Minibinder designs against a helix-turn-helix transcriptional regulator

The target is a helix-turn-helix transcriptional regulator from Eubacteriales, and the sequence shown may be only one domain of it.

Target sequence: MISYKPLWKLLIDHNMTKTDLQRAIKCSSNTIGKMTRGETISMKNLIEICELFNCQLSDIAIIENDKKIIEND

Starting minibinder: MSDIEKAIIIVKAMKKSGELSFKNLYEAKRLLKKAVKKLNMNEKMQQALQRVKNAFKMSDDPEEKAELAFYARRKFVKAYEKDIANGGSALNQ

Here is the predicted structure of the unmutated complex.
């Protein structure tokens, strides 16, 4: 399962919102929605994000095989 | 002990253990919200608070949302500790 958690942390560090990201790479709101839901997006969009932050694909998305469950209290 | 100091202890404990519990996340949120109302925050601290606010909007998944909120709160704690270390606190706590 793909996770964009690294990208969300990167936005947080840069004090950016998802709307700021959408404007910066000029993608559709549907593309932002897909990432929010953990769905795949085009490689073109991924490359544009990497160019924006001058980073690698592994810096914006990871493949999660295990997921912690927060179920107590 | 002040509300901000209590919140810092909780955030650091979760970092050390590697476990996020809803009880600790809720308590840290409550204490931080209460403490922020009393803080005379400089621009750096206001930016750190804005990061916490942004983190709540990054994901609809509850577990990921909790993790991102925790991540941003750690950044806030680091910013606060730097401000205190530099002698720039105007806190009335």
């Amino acid at each position: 399962m793909i996770s964009y958690k690294p990208l969300w942390k990167l936005l947080i560090d840069h004090n950016m919102t998802k709307t700021d990201l959408q404007r910066a790479i000029k993608c559709s709101s549907n593309t932002i929605g897909k990432m929010t839901r953990g769905e795949t997006i085009s490689m073109k969009n991924l490359i544009e994000i990497c160019e924006l932050f001058n980073c690698q694909l592994s810096d914006i998305a990871i493949i999660e095989n295990d997921k912690k469950i927060i179920e107590n209290d | 002990m002040s509300d901000i100091e209590k919140a810092i202890i909780i955030v650091k404990a979760m970092k050390k253990s590697g476990e996020l519990s809803f009880k600790n996340l809720y308590e840290a949120k409550r204490l931080l919200k209460k403490a922020v109302k009393k803080l005379n925050m400089n621009e750096k601290m206001q930016q750190a608070l804005q990061r916490v606010k942004n983190a709540f909007k990054m994901s609809d998944d509850p577990e990921e949302k909790a993790e991102l909120a925790f991540y941003a709160r750690r950044k806030f704690v680091k910013a606060y500790e730097k401000d205190i270390a530099n002698g720039g606190s105007a806190l009335n706590q």

The structures and the binding outcomes described here were all computed, not measured: they are likely predictions from a structural model, and none has been verified.

The first design carried two replacements in the starting binder, K23N in helix 2 and L68R in helix 4. Lys23 had no steady contact with the target, while Leu68 packed against target residues Trp8, Lys9 and Ile12. The affinity conferred by K23N and L68R was predicted to trail that of the parent by a wide margin, so the starting binder remained the parent. The model found no reliable placement for the variant. A likely reason is that Arg68 put a positive charge where a nonpolar side chain had met Trp8 and Ile12, with Lys9 close by.

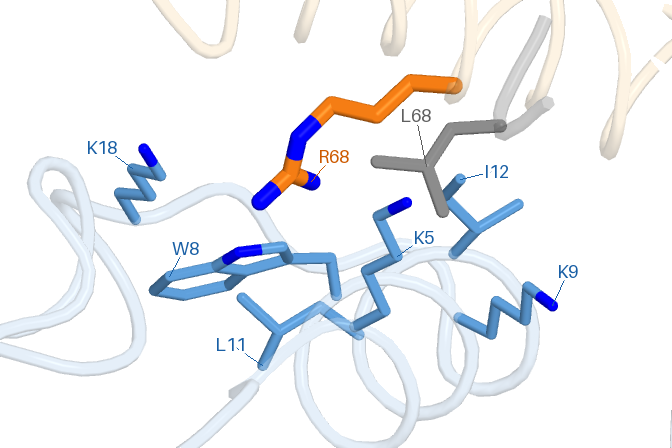
Close-up of L68R, with the old side chain in gray, the new one in orange and target residues including Trp8, Lys9 and Ile12 in blue. These views use one predicted model apiece and draw its polar contacts as dashes; the text follows the consensus of the predictions, so the two can differ.

The second design combined F22Y in helix 2 with A66F in helix 4. Neither Phe22 nor Ala66 touched the target steadily. The F22Y, A66F variant's predicted binding paralleled the parent's, and neither change was kept. Tyr22 and Phe66 also stayed clear of the target, which probably explains the small effect, although the backbones of binder Asp60 and target Thr36 gained a hydrogen bond.

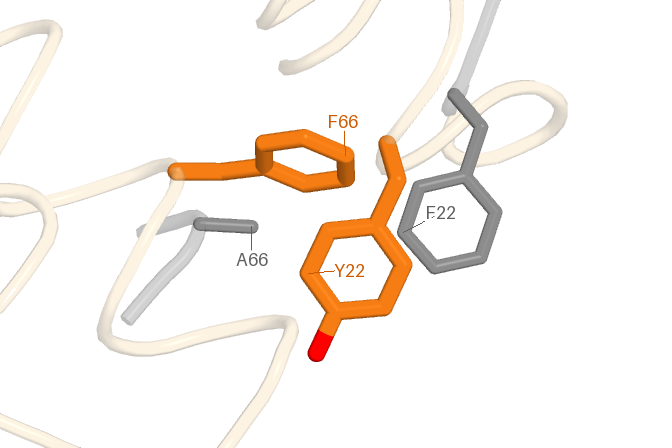
Close-up of F22Y and A66F, with the old binder laid onto the new pose and no target residue near enough to be drawn.

The third design changed two neighbors on helix 3, N54V and M58I. Asn54 hydrogen-bonded to Asn15 of the target. Met58 packed on Trp8, Leu11, Ile12 and Lys18, and its backbone hydrogen-bonded to Lys18. Versus the parent, the N54V, M58I variant was probably an equally good binder, and the parent stood. Val54 packed on Ile12 and Asn15 instead of hydrogen-bonding, while Ile58 kept Trp8, Ile12 and the backbone bond. The new nonpolar contacts may have offset those that were lost.

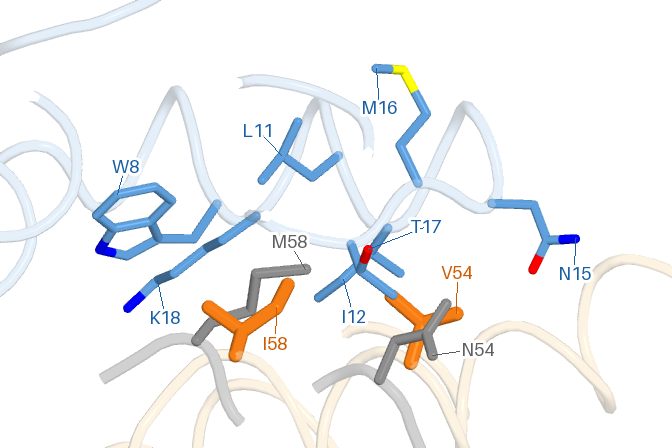
Close-up of N54V and M58I, with target residues Trp8, Leu11, Ile12, Asn15 and Lys18 among those drawn.

The fourth design paired K23Q in helix 2 with S59H in the loop after helix 3. Lys23 made no steady contact, and Ser59 only grazed Lys18 of the target. Entry for K23Q, S59H; relative to the parent, predicted binding deteriorated, and both changes were dropped. No dependable pose emerged, so the contacts cannot explain the result. The bulk of His59 beside Lys18 is one possible cause.

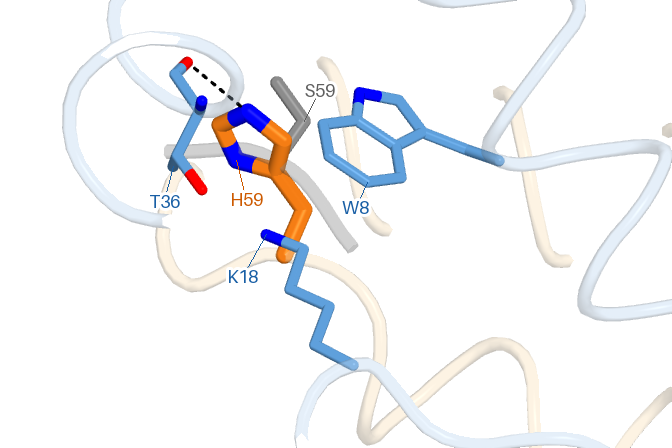
Close-up of S59H, with target residues Trp8, Lys18 and Thr36.

The fifth design brought together A55K in helix 3 and E64Q in helix 4. Ala55 packed on Ile12, while Glu64 hydrogen-bonded to Ser3 and packed on Lys5. The affinity conferred by A55K and E64Q was predicted to trail that of the parent by a large margin, and the parent was unchanged. The model could not place this variant with confidence. Lys55 was probably too long and too charged for a spot where a small alanine had met Ile12, but the pair was not separated.

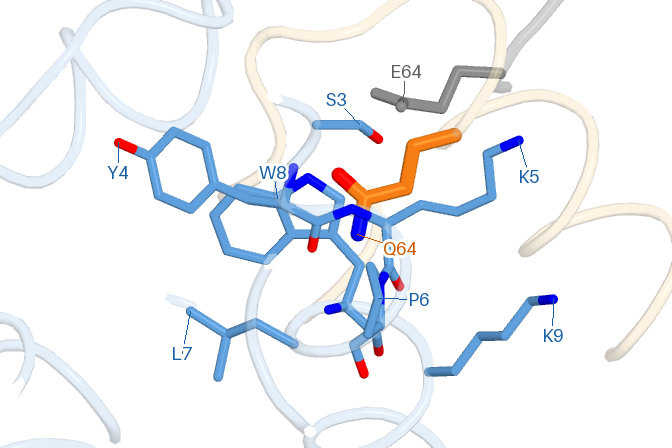
Close-up of E64Q, with the variant laid onto the earlier design's pose and target residues including Ser3, Lys5 and Trp8.

The sixth design joined M58E in helix 3 to E64T in helix 4. Met58 still had its nonpolar contacts with Trp8, Leu11 and Ile12, its packing on Lys18 and its backbone bond there; Glu64 still reached Ser3 and Lys5. The M58E, E64T variant's predicted binding underperformed the parent's, and the parent was retained. Again the modelled pose was not trustworthy. The charge of Glu58 probably suited the nonpolar surroundings poorly, even with Lys18 nearby.

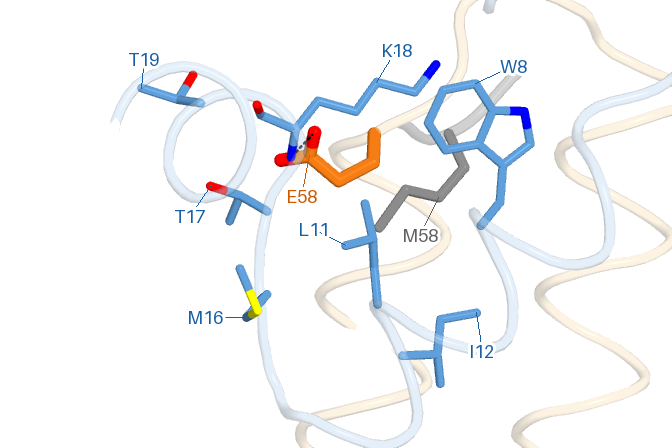
Close-up of M58E, with target residues including Trp8, Leu11, Ile12 and Lys18.

The seventh design held Q47T in helix 3 and Y71K in helix 4. Gln47 made only slight contact with Asn15. Tyr71 packed on Lys9, Ile12 and Asp13 and hydrogen-bonded to Asp13. Versus the parent, the Q47T, Y71K variant was probably a much weaker binder, and it was set aside. Its position on the target was left unresolved. Lys71 could in principle have attracted Asp13, but it gave up the aromatic ring and brought a second positive charge toward Lys9, which may have cost more.

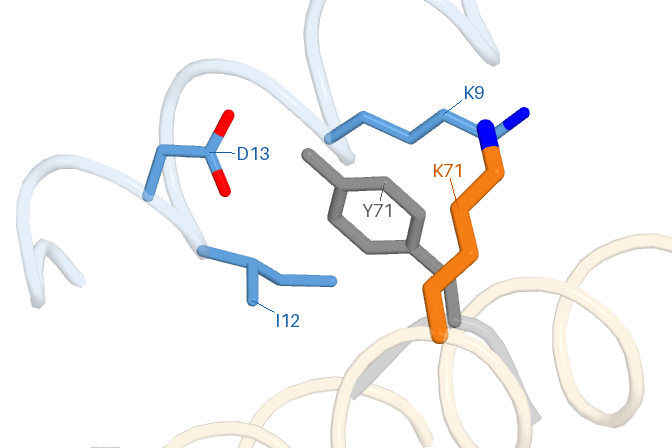
Close-up of Y71K, with the variant laid onto the earlier design's pose and target residues Lys9, Ile12 and Asp13.

The eighth design made three replacements: F22R in helix 2, with N54K and M58E in helix 3. Phe22 was away from the target, Asn54 hydrogen-bonded to Asn15, and Met58 filled its usual place against Trp8, Leu11, Ile12 and Lys18. Entry for F22R, N54K, M58E; relative to the parent, predicted binding deteriorated, and the parent carried on. There was no firm pose to read. As before, a charge at position 58 is a plausible culprit, though three changes came at once.

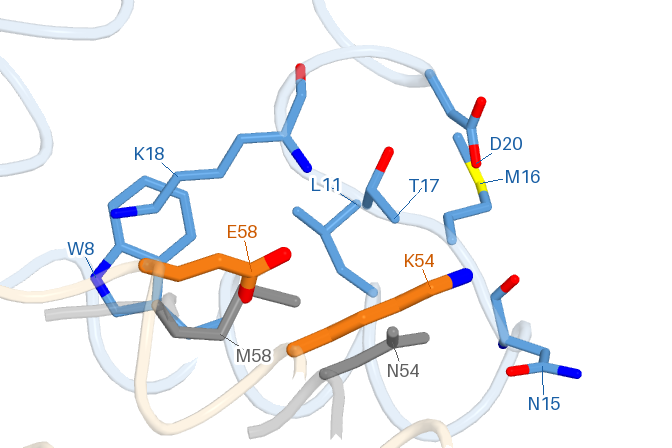
Close-up of N54K and M58E, with the variant laid onto the earlier design's pose and target residues including Trp8, Leu11, Asn15 and Lys18.

The ninth design put F22L in helix 2 alongside E64A in helix 4. Phe22 had no steady target contact; Glu64 hydrogen-bonded to Ser3 and packed on Lys5. The affinity conferred by F22L and E64A was predicted to equal that of the parent, which kept its place. Ala64 still packed on Lys5 but had lost the bond to Ser3. That bond may therefore matter little, unless the other change made up for it.

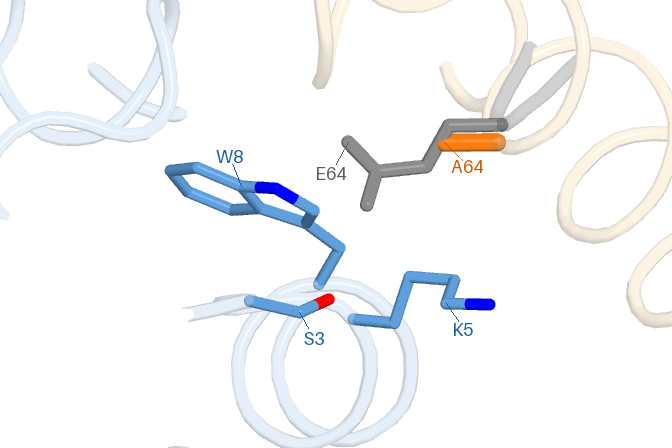
Close-up of E64A, with target residues Ser3, Lys5 and Trp8.

The tenth design used F22L again, now with A90V in the loop near the end of the chain. Neither Phe22 nor Ala90 touched the target steadily. The F22L, A90V variant's predicted binding outperformed the parent's, and with both replacements it became the new parent. Leu22 and Val90 made no steady contact either, so the interface does not account for the gain.

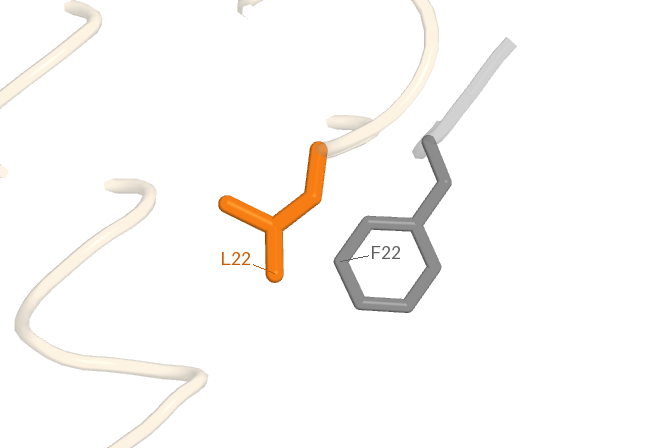
Close-up of F22L, with the old binder laid onto the new pose and no target residue near enough to be drawn.

The eleventh design added K53E in helix 3 and D83E in helix 4. Both Lys53 and Asp83 lay away from the target. Versus the parent, the K53E, D83E variant was probably the stronger binder, and both changes were carried forward. The two new glutamates also lacked steady target contacts, so the cause remains open.

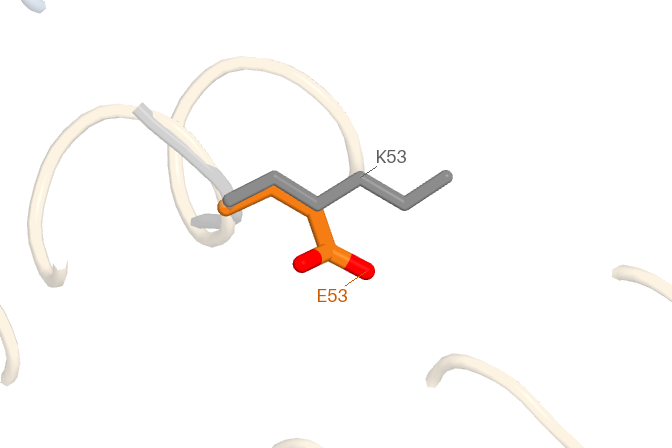
Close-up of K53E, with no target residue near enough to be drawn.

The twelfth design contained M58N in helix 3 and E67R in helix 4. In this parent, Met58 packed on Trp8, Leu11 and Lys18 and kept its backbone bond to Lys18, while Glu67 packed on Lys5 and formed a salt bridge with it. Entry for M58N, E67R; relative to the parent, predicted binding deteriorated sharply, and the parent survived. The model gave no convincing pose. Arg67 would probably have repelled Lys5, and Asn58 was smaller and more polar than methionine.

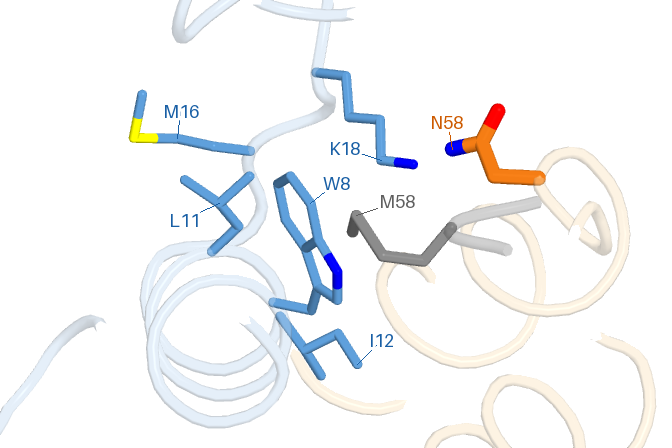
Close-up of M58N, with the variant laid onto the earlier design's pose and target residues including Trp8, Leu11 and Lys18.

The thirteenth design had three changes: A55P in helix 3, with E64D and Y71A in helix 4. Ala55 packed on Ile12, Glu64 now brushed Lys5 and Trp8, and Tyr71 packed on Lys9, Ile12 and Asp13 while hydrogen-bonding to Asp13. The affinity conferred by A55P, E64D and Y71A was predicted to trail that of the parent by a wide margin, and none was kept. No pose could be relied on. Proline tends to disrupt a helix, and Ala71 had no ring or hydroxyl, so either may have contributed.

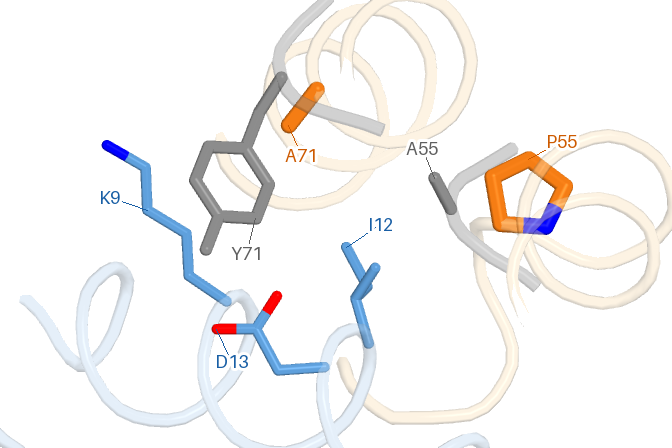
Close-up of A55P and Y71A, with the variant laid onto the earlier design's pose and target residues Lys9, Ile12 and Asp13.

The fourteenth design set R51I in helix 3 beside A72T in helix 4. Arg51 packed on Ile12 and Asp13, and its side chain hydrogen-bonded to the backbone of Asp13; Ala72 lightly touched Ile12. The R51I, A72T variant's predicted binding underperformed the parent's by a large margin, and the parent stayed. Ile51 only skimmed Asn15, although Thr72 packed on Ile12. Isoleucine probably could not replace arginine's charge and hydrogen bonding near Asp13.

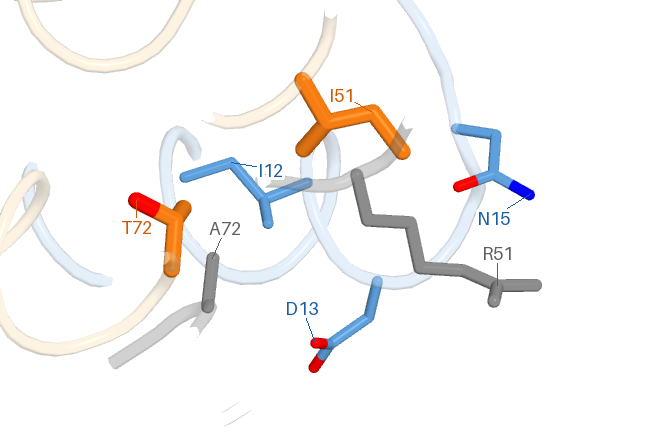
Close-up of R51I and A72T, with target residues Ile12, Asp13 and Asn15.

The fifteenth design introduced K34R in helix 2 and R73L in helix 4. Lys34 and Arg73 were both clear of the target. Versus the parent, the K34R, R73L variant was probably the stronger binder, so it became the new parent. Arg34 and Leu73 made no steady target contact, and Arg51 even lost its bond to the backbone of Asp13. The contacts do not explain the improvement.

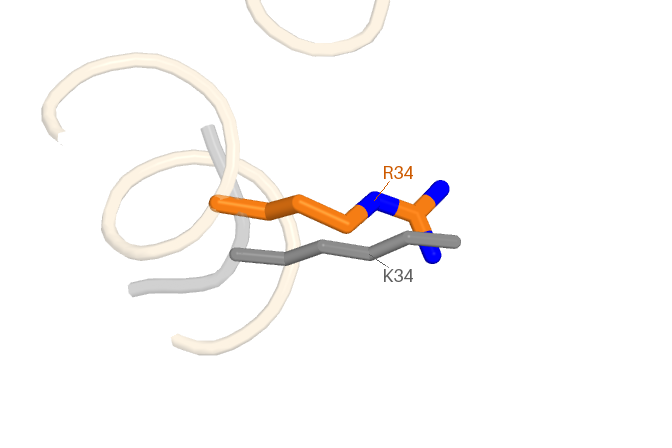
Close-up of K34R, with no target residue near enough to be drawn.

The sixteenth design consisted of R51H in helix 3 and Y71Q in helix 4. Arg51 packed on Ile12 and Asp13, with its backbone now hydrogen-bonded to Asn15, and Tyr71 kept its contacts with Lys9, Ile12 and Asp13. Entry for R51H, Y71Q; relative to the parent, predicted binding deteriorated greatly, and the parent held. His51 packed only on Asn15. Gln71 still bonded to Asp13, packed on Lys9 and Ile12, and gained a bond to the backbone of Lys9. Polar contacts alone probably did not make up for the lost aromatic ring and arginine.

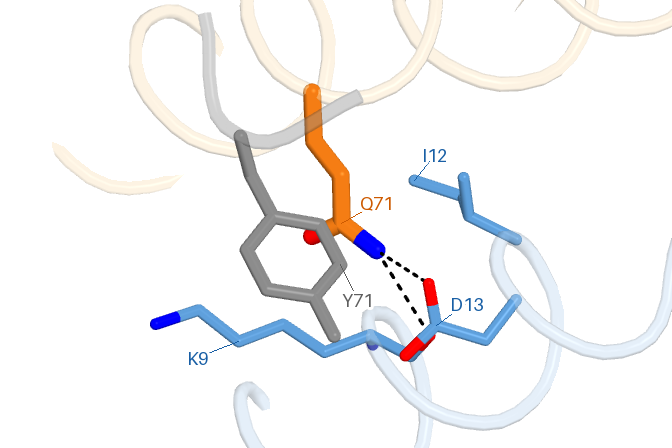
Close-up of Y71Q, with target residues Lys9, Ile12 and Asp13.

The seventeenth design replaced three contact residues, with R51M and M58Q in helix 3 and E67W in helix 4. Arg51 met Ile12, Asp13 and Asn15; Met58 met Trp8, Leu11 and Lys18; Glu67 formed a salt bridge with Lys5. The affinity conferred by R51M, M58Q and E67W was predicted to trail that of the parent by far, and the parent was kept. The pose was too uncertain to interpret. Losing the charges of Arg51 and Glu67 probably hurt, but the shares cannot be divided.

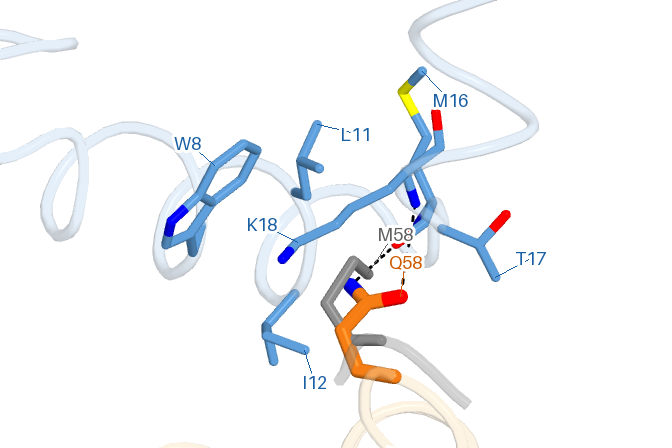
Close-up of M58Q, with target residues including Trp8, Leu11, Ile12 and Lys18.

The eighteenth design assembled Q47L and Q50A in helix 3 with E64M in helix 4. Gln47 grazed Asn15, Gln50 packed on it, and Glu64 made slight contact with Lys5 and Trp8. The Q47L, Q50A, E64M variant's predicted binding outperformed the parent's, and all three changes were carried into a new parent. Met64 packed on Lys5, while Leu47 and Ala50 barely met Asn15. The side chains of Arg51 and Asn54 gained hydrogen bonds to the backbones of Asp13 and Met16. Methionine's longer nonpolar chain may have helped at position 64.

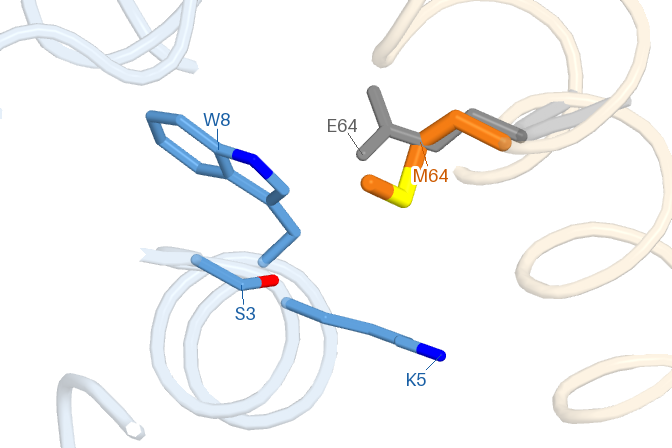
Close-up of E64M, with target residues Ser3, Lys5 and Trp8.

The nineteenth design matched N54H in helix 3 with K75N in helix 4. The side chain of Asn54 hydrogen-bonded to the backbone of Met16, and Lys75 formed a salt bridge with Asp13. Versus the parent, the N54H, K75N variant was probably the weaker binder, and neither change was adopted. His54 kept the bond to Met16 and packed on Ile12, Asn15, Met16 and Thr17, but Asn75 scarcely touched Asp13. Losing that charge pair may have outweighed the added packing.

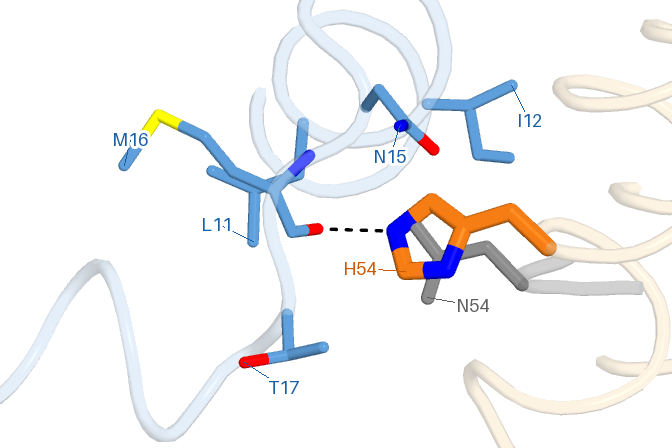
Close-up of N54H, with target residues Leu11, Ile12, Asn15, Met16 and Thr17.

The best design overall was therefore the eighteenth, which was predicted to bind far better than the starting binder. It carried F22L, K34R, Q47L, Q50A, K53E, E64M, R73L, D83E and A90V.

Best design: MSDIEKAIIIVKAMKKSGELSLKNLYEAKRLLKRAVKKLNMNEKMQLALARVENAFKMSDDPEMKAELAFYALRKFVKAYEKEIANGGSVLNQ

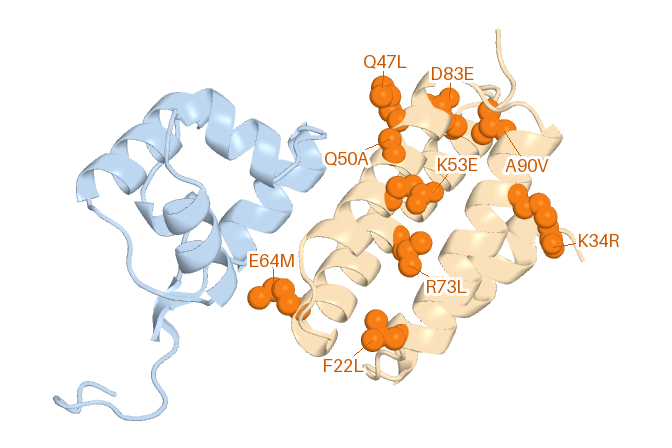
The whole complex of the best design, with the target in pale blue, the binder in pale orange and the side chains that differ from the start as orange spheres.

For this target, the predictions favor a nonpolar core flanked by matched charges. Binder positions 58 and 68 carry the core, against Trp8, Leu11 and Ile12. Methionine served at 58 and isoleucine seemed tolerable, whereas every design with Glu, Asn or Gln there fared worse; leucine stayed at 68, where arginine was the only alternative tried. Position 55 appears to want a small residue such as alanine, since the designs with lysine and proline both did badly. Position 71 seems to need tyrosine, which combines a ring with a hydrogen bond to Asp13.

Around that core, the predictions favor arginine at 51 and lysine at 75 near Asp13, and glutamate at 67 opposite Lys5. Position 54 is more forgiving, as valine matched asparagine in one pair. Position 64 tolerated alanine and did well with methionine. What to avoid is charge or extra polarity at 58 and 68, and positive charge at 67. Most of these lessons come from combined changes, so they remain tentative. Several predicted gains also came from replacements that never touched the target, and the contacts leave those unexplained.